# Antibody substitutions against a divalent cation tolerance protein

A lone tryptophan, set on a strand beside a tyrosine, marked this site on the divalent cation tolerance protein from Hyphomicrobiales. Two helices and a proline-containing loop lay nearby. Every structure and binding effect described here was computed, not measured.

Target sequence: MADDTPVLVYSTFPDTASARAAAGVLVRERLAACVNMIPGMKSVYVWKGNVEENTEIVFIAKTMQTRSDAVMATIRKYHPYDEPALIVLPTAGGAQSFCDWIEEQVAG

Starting antibody Fv: VH: QVQLQQPGTDLVKPGASVKLSCKASGYTFTRYLMHWVKQRPGQGLEWIGNIAAGNDKINQNEKFKNKATLTVDKSSSTAYMHLSSLTSEDSAVYYCAILNGPFTYWGQGTTLTVSS VL: DIVMTQSQKFMSTSVGDRVSVTCKASQNINDYVAWYQQKPGQSPKALIYSASTRHSGVPDRFTGSGSGTDFTLTISDVQSEDLTEYFCEQYYDLHSTFGGGTKLEIK

The predicted pose of the binder on its target:
């Protein structure tokens, strides 16, 4: 696990049930230490030539860089969008005990 | 404004099949699950399943696994439910709905009558 | 599946009264509960989401409360048009489920 670092995997979900299903699998299969699901996010985007608004759930999985591809694959599997937002956010550091806890949860 | 348009009635014979439609408008069709719900006369609401209009992923009540097949046509923003091997137990009102907390809408329902 | 139980199928009330319709979930579902009103021959109408938040255009006399497993829809100052059927729904799980319904009848 040399040079492995904590990362955040960012996504957004349109509905709670889909988000909860993905989060549950990620934690149960030890792909993420935890997932934050933050409802009430307003997204603004263009759809069929019109600027539209929607309410979504911010989805943040706390994991290790070496797990991030598997995390994204799992999120895509449970996601209702054809092209969901899936972005790995690197970390510049963190509280050591918390980072250690993340690594423990996904190490197996 | 969000609308889910369903035909009002359909009359079919036992043993036949039917394809019920739900035409969606007023929102981004591919971002939400479309649910289907059965209601027999005088009875409660029974969830059949849902389909993610964006990628066709299905979640379905096991009771309806061999009865109902859910599909979408993205180009027409229309969801479909195919019901097979119809019996009198399938006579009901069938709703399409978005059931997503603050973003919740129901179709008017299609009354399906299975009669010999 | 998560079972939603509305223990009273019928409730008698009078115009002007306060009535409470209850719904119990078979497991903790936090606040992922919706309430619907359904008049005969009509589709369900959304009243409440997130256990306690009214949908736009729903009269103030409809209030939702509860979290976890026990949920209540309260109708204050009951109107004649409120004498109809109410369903709870959980949207906590991908397999959505409904309560069996509670009909409000004139006393």
């Amino acid at each position: 696990m040399a040079d492995d670092t904590p990362v955040l995997v960012y996504s957004t979900f349109p509905d709670t049930a889909s988000a909860r299903a993905a989060a549950g699998v990620l934690v149960r299969e030890r792909l993420a230490a935890c997932v934050n699901m933050i409802p009430g996010m307003k997204s603004v985007y263009v759809w069929k030539g019109n600027v539209e608004e929607n309410t979504e759930i911010v989805f943040i999985a706390k994991t290790m860089q070496t797990r991030s591809d598997a995390v994204m694959a799992t999120i895509r599997k449970y996601h209702p969008y054809d092209e969901p937002a899936l972005i790995v956010l690197p970390t510049a550091g963190g509280a050591q005990s918390f980072c250690d806890w993340i690594e423990e949860q996904v190490a197996g | 404004q969000v609308q889910l348009q369903q035909p009002g009635t359909d009359l079919v014979k036992p043993g036949a099949s039917v394809k019920l439609s739900c035409k969606a408008s007023g929102y981004t069709f591919t971002r939400y699950l479309m649910h289907w719900v059965k209601q027999r006369p005088g009875q409660g609401l029974e969830w059949i399943g849902n389909i993610a209009a964006g990628n066709d992923k299905i979640n379905q009540n096991e009771k309806f696994k061999n009865k109902a097949t859910l599909t979408v046509d993205k180009s027409s923003s229309t969801a479909y439910m195919h019901l097979s091997s119809l019996t009198s137990e399938d006579s009901a009102v069938y709703y399409c709905a978005i059931l997503n907390g603050p973003f919740t809408y129901w179709g008017q329902g299609t009354t399906l009558t299975v009669s010999s | 599946d998560i079972v939603m139980t509305q223990s009273q199928k019928f409730m008698s009330t009078s115009v002007g009264d306060r009535v409470s319709v209850t719904c119990k979930a078979s497991q903790n579902i936090n606040d992922y509960v919706a309430w619907y009103q359904q008049k005969p021959g009509q589709s369900p109408k959304a009243l409440i989401y997130s256990a306690s938040t009214r949908h736009s255009g729903v009269p103030d006399r409809f209030t939702g409360s509860g979290s976890g497993t026990d949920f209540t829809l309260t109708i204050s100052d009951v109107q004649s048009e409120d004498l109809t059927e109410y369903f709870c729904e959980q949207y906590y799980d991908l397999h959505s489920t409904f309560g069996g319904g509670t009909k409000l009848e004139i006393k």

Antibody residues are labelled HC (heavy chain) or LC (light chain) and numbered sequentially along each chain; unlabelled residues belong to the target. Each round was compared with the baseline, the best design up to that point.

## 1. LC Tyr32Glu

LC Tyr32, in CDR-L1, rested against Thr16. With glutamate there, predicted binding was greatly improved, and this became the baseline. LC Glu32 kept the Thr16 contact and formed a salt bridge with Arg20, while LC Tyr92 lost one hydrogen bond to that arginine. A flexible, charged side chain may have suited this polar helix surface better than a ring.

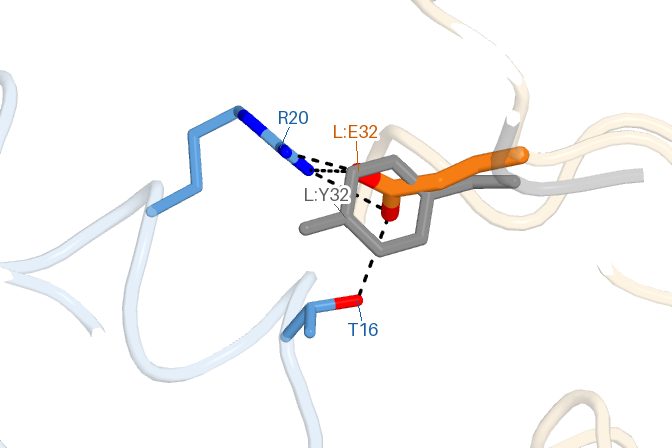
LC Tyr32Glu beside Thr16 and Arg20, with the old side chain gray, the new one orange and target residues blue. Throughout, dashed lines are the polar contacts of just the one model drawn; a bond that most other predictions lack is treated as absent in the text.

## 2. HC Asn55Glu

In CDR-H2, HC Asn55 hydrogen-bonded to the backbone of His79, Pro80 and Tyr81. The modelled interaction got much weaker, so asparagine stayed. Glutamate still lay against the loop but lost those bonds, probably because it could not donate hydrogen bonds as the amide had. It also brought negative charge close to Asp82.

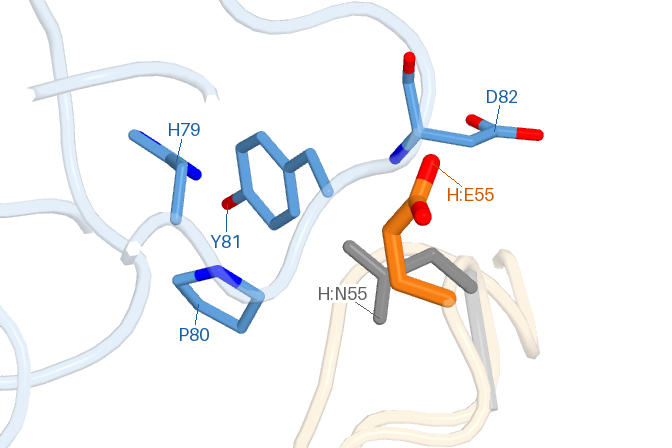
HC Asn55Glu with His79, Pro80, Tyr81 and Asp82.

## 3. HC Tyr32Ala and LC Glu32Arg

HC Tyr32, in CDR-H1, touched and hydrogen-bonded to Asn54, while LC Glu32 paired with Arg20. Predicted binding was essentially unchanged, and neither substitution was kept. Alanine made no lasting contact, and arginine traded the salt bridge for a hydrogen bond to Thr16. The lost contacts were apparently dispensable or offset, so the salt bridge alone may not explain round 1.

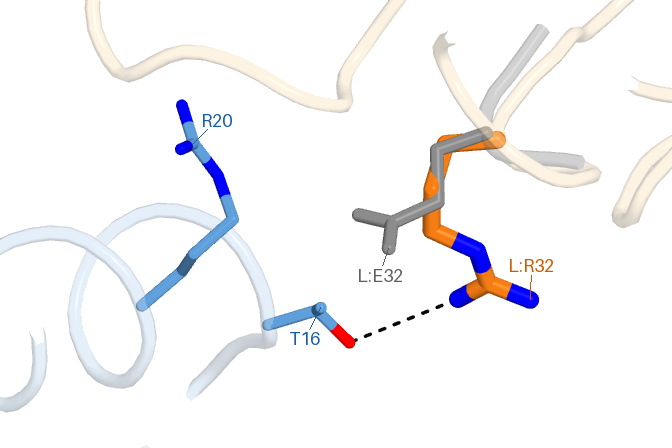
LC Glu32Arg with Thr16 and Arg20.

## 4. HC Thr28Phe and LC Asn30Trp

HC Thr28 hydrogen-bonded to Tyr45 and Glu52 and leaned on Trp47; LC Asn30 only grazed Arg20. The pair was predicted to be harmless, and the baseline stood. Phenylalanine lay against Tyr45 and Trp47, perhaps making up for the lost hydrogen bonds, while the new tryptophan found no stable partner.

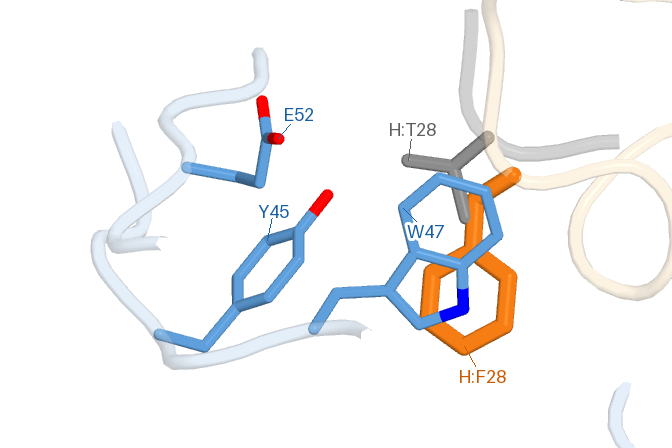
HC Thr28Phe with Tyr45, Trp47 and Glu52.

## 5. HC Gly54Gln

HC Gly54 had only marginal contact with Pro80 and Asp82. Glutamine left predicted binding about the same and was not adopted. It reached Tyr81 and hydrogen-bonded to the Asp82 backbone, but these added contacts brought no evident benefit.

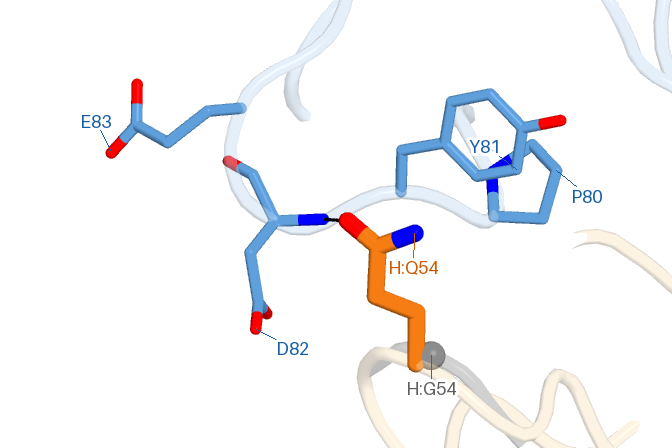
HC Gly54Gln with Pro80, Tyr81, Asp82 and Glu83.

## 6. HC Lys57Glu

HC Lys57 brushed Arg76, Lys77 and His79 at the end of a target helix. The variant was a far poorer predicted binder and was dropped. Glutamate scarcely reached Lys77, and HC Asn55 lost its bonds to the Pro80 and Tyr81 backbone, along with its packing on Tyr81. The charge reversal may have acted indirectly, by unsettling that neighbour.

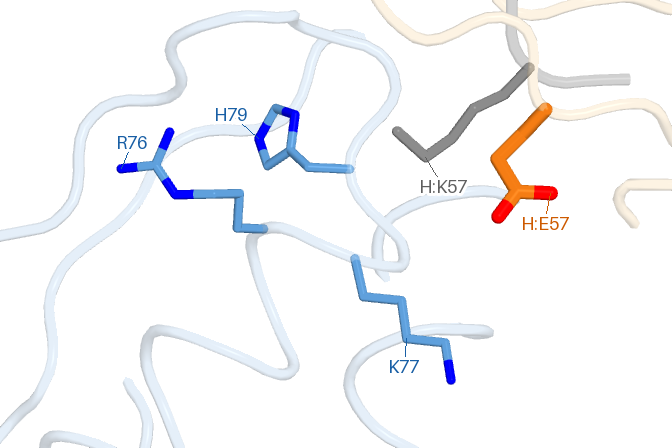
HC Lys57Glu with Arg76, Lys77 and His79.

## 7. HC Thr28Leu

This substitution replaced the threonine that bonded to Tyr45 and Glu52 and touched Trp47. The modelled interaction held roughly steady, and threonine was retained. Leucine, like phenylalanine, sat against both aromatic rings, suggesting that nonpolar contact could stand in for hydrogen bonding here.

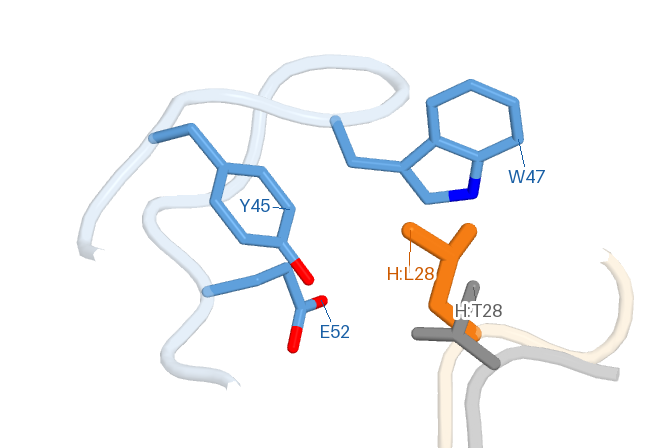
HC Thr28Leu with Tyr45, Trp47 and Glu52.

## 8. HC Lys57Arg and LC Tyr92Gln

HC Lys57 lay loosely by the helix end, and LC Tyr92, in CDR-L3, pressed against Arg20 and bonded to it through its own backbone. Together the substitutions were predicted to be very harmful, and both were discarded. Arginine gained contacts with Tyr78 and the Lys77 backbone, whereas glutamine touched Arg20 without the hydrogen bond. That loss may have mattered, but neither substitution was tested alone.

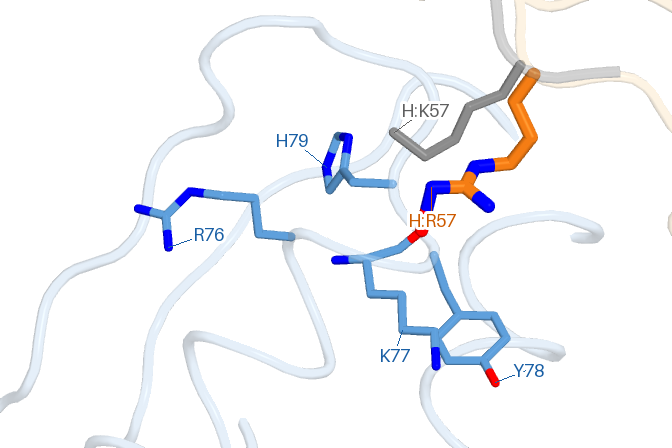
HC Lys57Arg with Arg76, Lys77, Tyr78 and His79.

## 9. LC Leu94Pro

LC Leu94, also in CDR-L3, covered Ala17, Ser18 and Ala21 on one helix face. The proline variant was predicted to bind much more weakly and was set aside. Only the Ala17 contact survived, probably because the short, rigid ring could not span the patch.

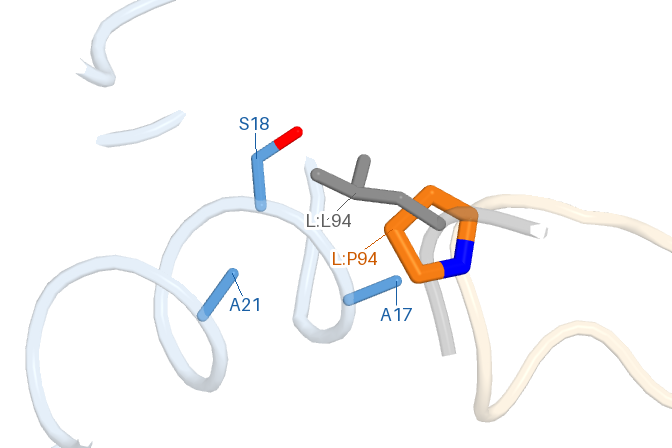
LC Leu94Pro with Ala17, Ser18 and Ala21.

## 10. HC Arg31Lys

HC Arg31 lay against Tyr45 and Tyr81, hydrogen-bonded to the latter and formed a salt bridge with Glu56. Predicted binding was effectively unchanged, and arginine remained. Lysine kept only the packing on Tyr81, so the larger network seemed to contribute less than its appearance suggested.

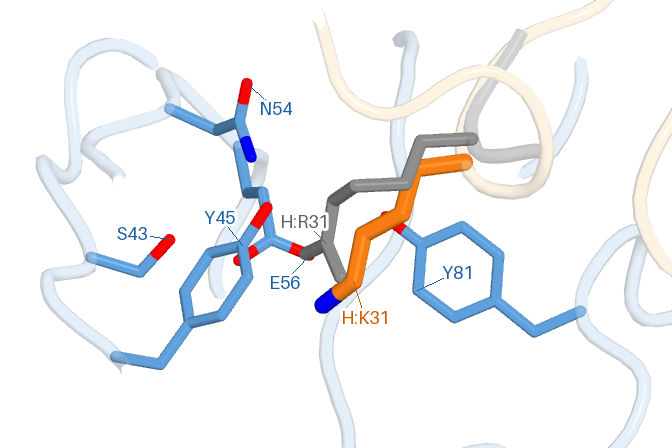
HC Arg31Lys with Ser43, Tyr45, Asn54, Glu56 and Tyr81.

## 11. LC Leu94Phe

Phenylalanine replaced the leucine spanning Ala17, Ser18 and Ala21. The modelled interaction got weaker, so leucine stayed. The ring merely skimmed Ala17, suggesting that it was too bulky or inflexible to settle against the helix.

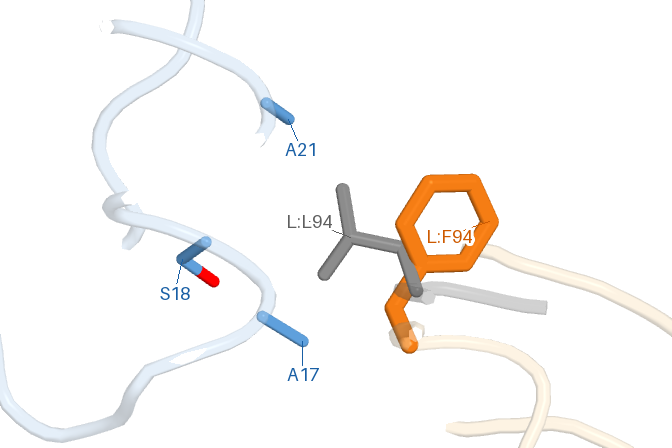
LC Leu94Phe with Ala17, Ser18 and Ala21.

## 12. HC Arg31Ser and HC Asn55Thr

HC Arg31 engaged Tyr45, Glu56 and Tyr81, while HC Asn55 held the His79–Tyr81 backbone. Predicted binding was reduced, and the pair was rejected. Serine touched only Tyr81, and threonine lost the backbone bonds, although HC Lys57 gained bonds to the Lys77 and His79 backbone. Rounds 2 and 10 pointed to the missing asparagine as the likelier cause, without isolating it.

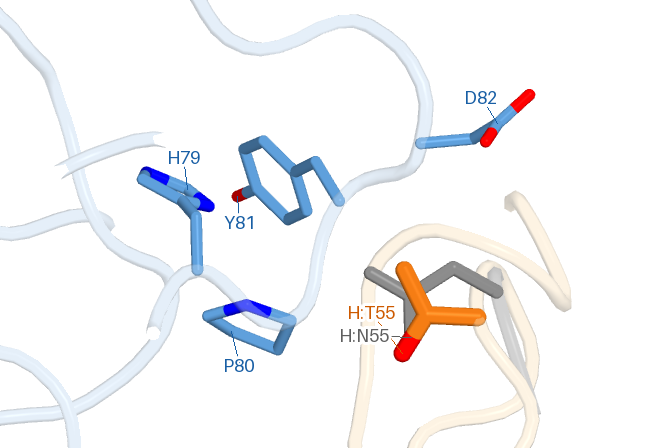
HC Asn55Thr with His79, Pro80, Tyr81 and Asp82.

## 13. HC Leu33Trp and LC Leu94Glu

HC Leu33 made only glancing contact with Asp15, Ser18 and Pro80, and LC Leu94 covered the Ala17–Ala21 patch. The combination was predicted to bind more tightly and became the baseline. Tryptophan hydrogen-bonded to Asp15 and packed against Pro80, a natural fit for an indole, while glutamate preserved all of leucine's contacts. The indole's new contacts offered a plausible explanation, but credit could not be divided.

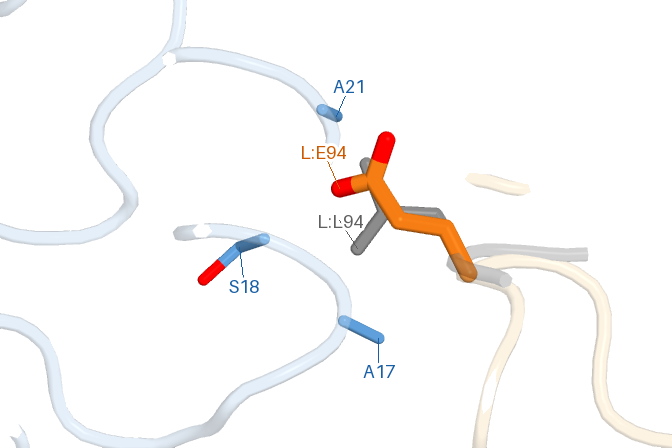
LC Leu94Glu with Ala17, Ser18 and Ala21.

## 14. HC Tyr32His

HC Tyr32 both touched and hydrogen-bonded to Asn54. Histidine was predicted to be helpful and was carried forward. It kept the hydrogen bond without the packing; elsewhere, HC Phe29 gained contact with Trp47 and HC Arg31 lost its bond to Tyr81. The smaller ring may have let CDR-H1 seat more comfortably.

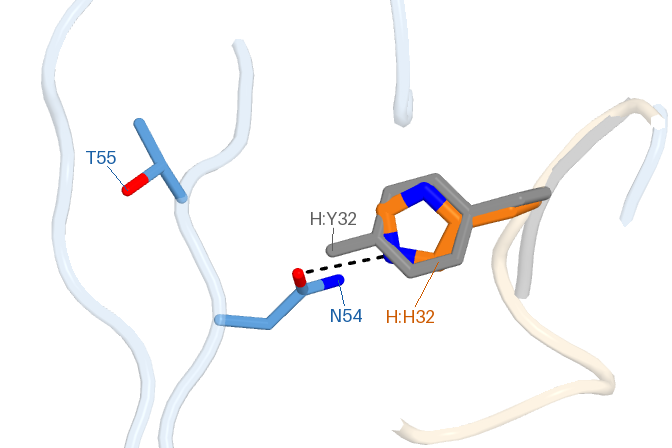
HC Tyr32His with Asn54 and Thr55.

## 15. LC Glu94Trp

LC Glu94 lay across Ala17, Ser18 and Ala21. Tryptophan gave a poorer predicted binder, so glutamate was retained. Like phenylalanine, it only just reached Ala17, and HC Phe29 also lost Trp47. Large rings again seemed ill-suited to this patch.

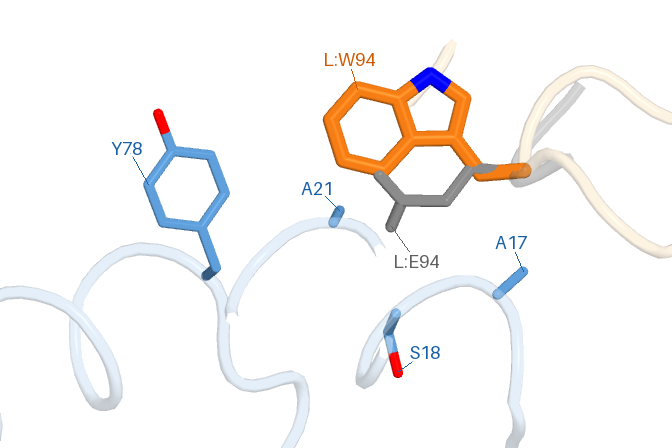
LC Glu94Trp with Ala17, Ser18, Ala21 and Tyr78.

## 16. HC Tyr27Glu and HC Ala52Val

HC Tyr27 grazed Trp47, and HC Ala52 sat against Pro80. Predicted binding was sharply reduced, and neither substitution was kept. Glutamate touched Trp47 but came close to Glu52, HC Thr28 lost its hold on Tyr45 and Trp47, and valine stayed on Pro80. Charge repulsion may have displaced CDR-H1, though crowding by valine could not be excluded.

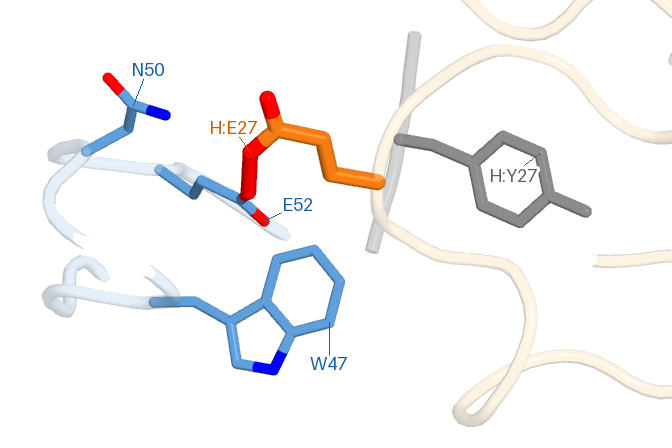
HC Tyr27Glu with Trp47, Asn50 and Glu52.

## The resulting design

The best design came from round 14 and carried LC Tyr32Glu, LC Leu94Glu, HC Leu33Trp and HC Tyr32His. It was a far better predicted binder than the start, with a confidently modelled interface.

Final sequence: VH: QVQLQQPGTDLVKPGASVKLSCKASGYTFTRHWMHWVKQRPGQGLEWIGNIAAGNDKINQNEKFKNKATLTVDKSSSTAYMHLSSLTSEDSAVYYCAILNGPFTYWGQGTTLTVSS VL: DIVMTQSQKFMSTSVGDRVSVTCKASQNINDEVAWYQQKPGQSPKALIYSASTRHSGVPDRFTGSGSGTDFTLTISDVQSEDLTEYFCEQYYDEHSTFGGGTKLEIK

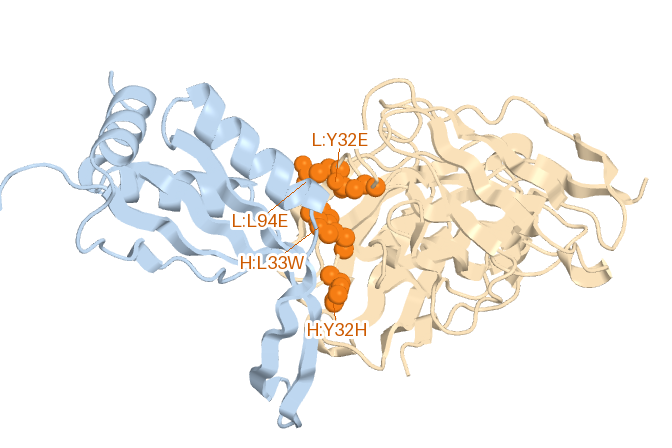
The final complex, with the target pale blue, the antibody pale orange and side chains differing from the start as orange spheres.

## What the target wants

The predictions favored asparagine at HC 55 to bond with the His79–Tyr81 backbone, with lysine beside it at HC 57. On the Thr16–Ala21 helix, they favored glutamate at LC 32, the retained tyrosine at LC 92, and a medium-length, flexible side chain such as leucine or glutamate at LC 94. The preferred CDR-H1 had histidine at HC 32 facing Asn54 and tryptophan at HC 33 bridging Asp15 and Pro80, although that tryptophan was never tested alone. HC Asn100 met Pro14 and Asp15 but was never varied. HC 28, HC 31 and HC 54 tolerated some change without predicted gain.

The predictions argued against proline or large rings at LC 94, glutamate at HC 55 or HC 57 and, less certainly, negative charge beside the target's Glu52.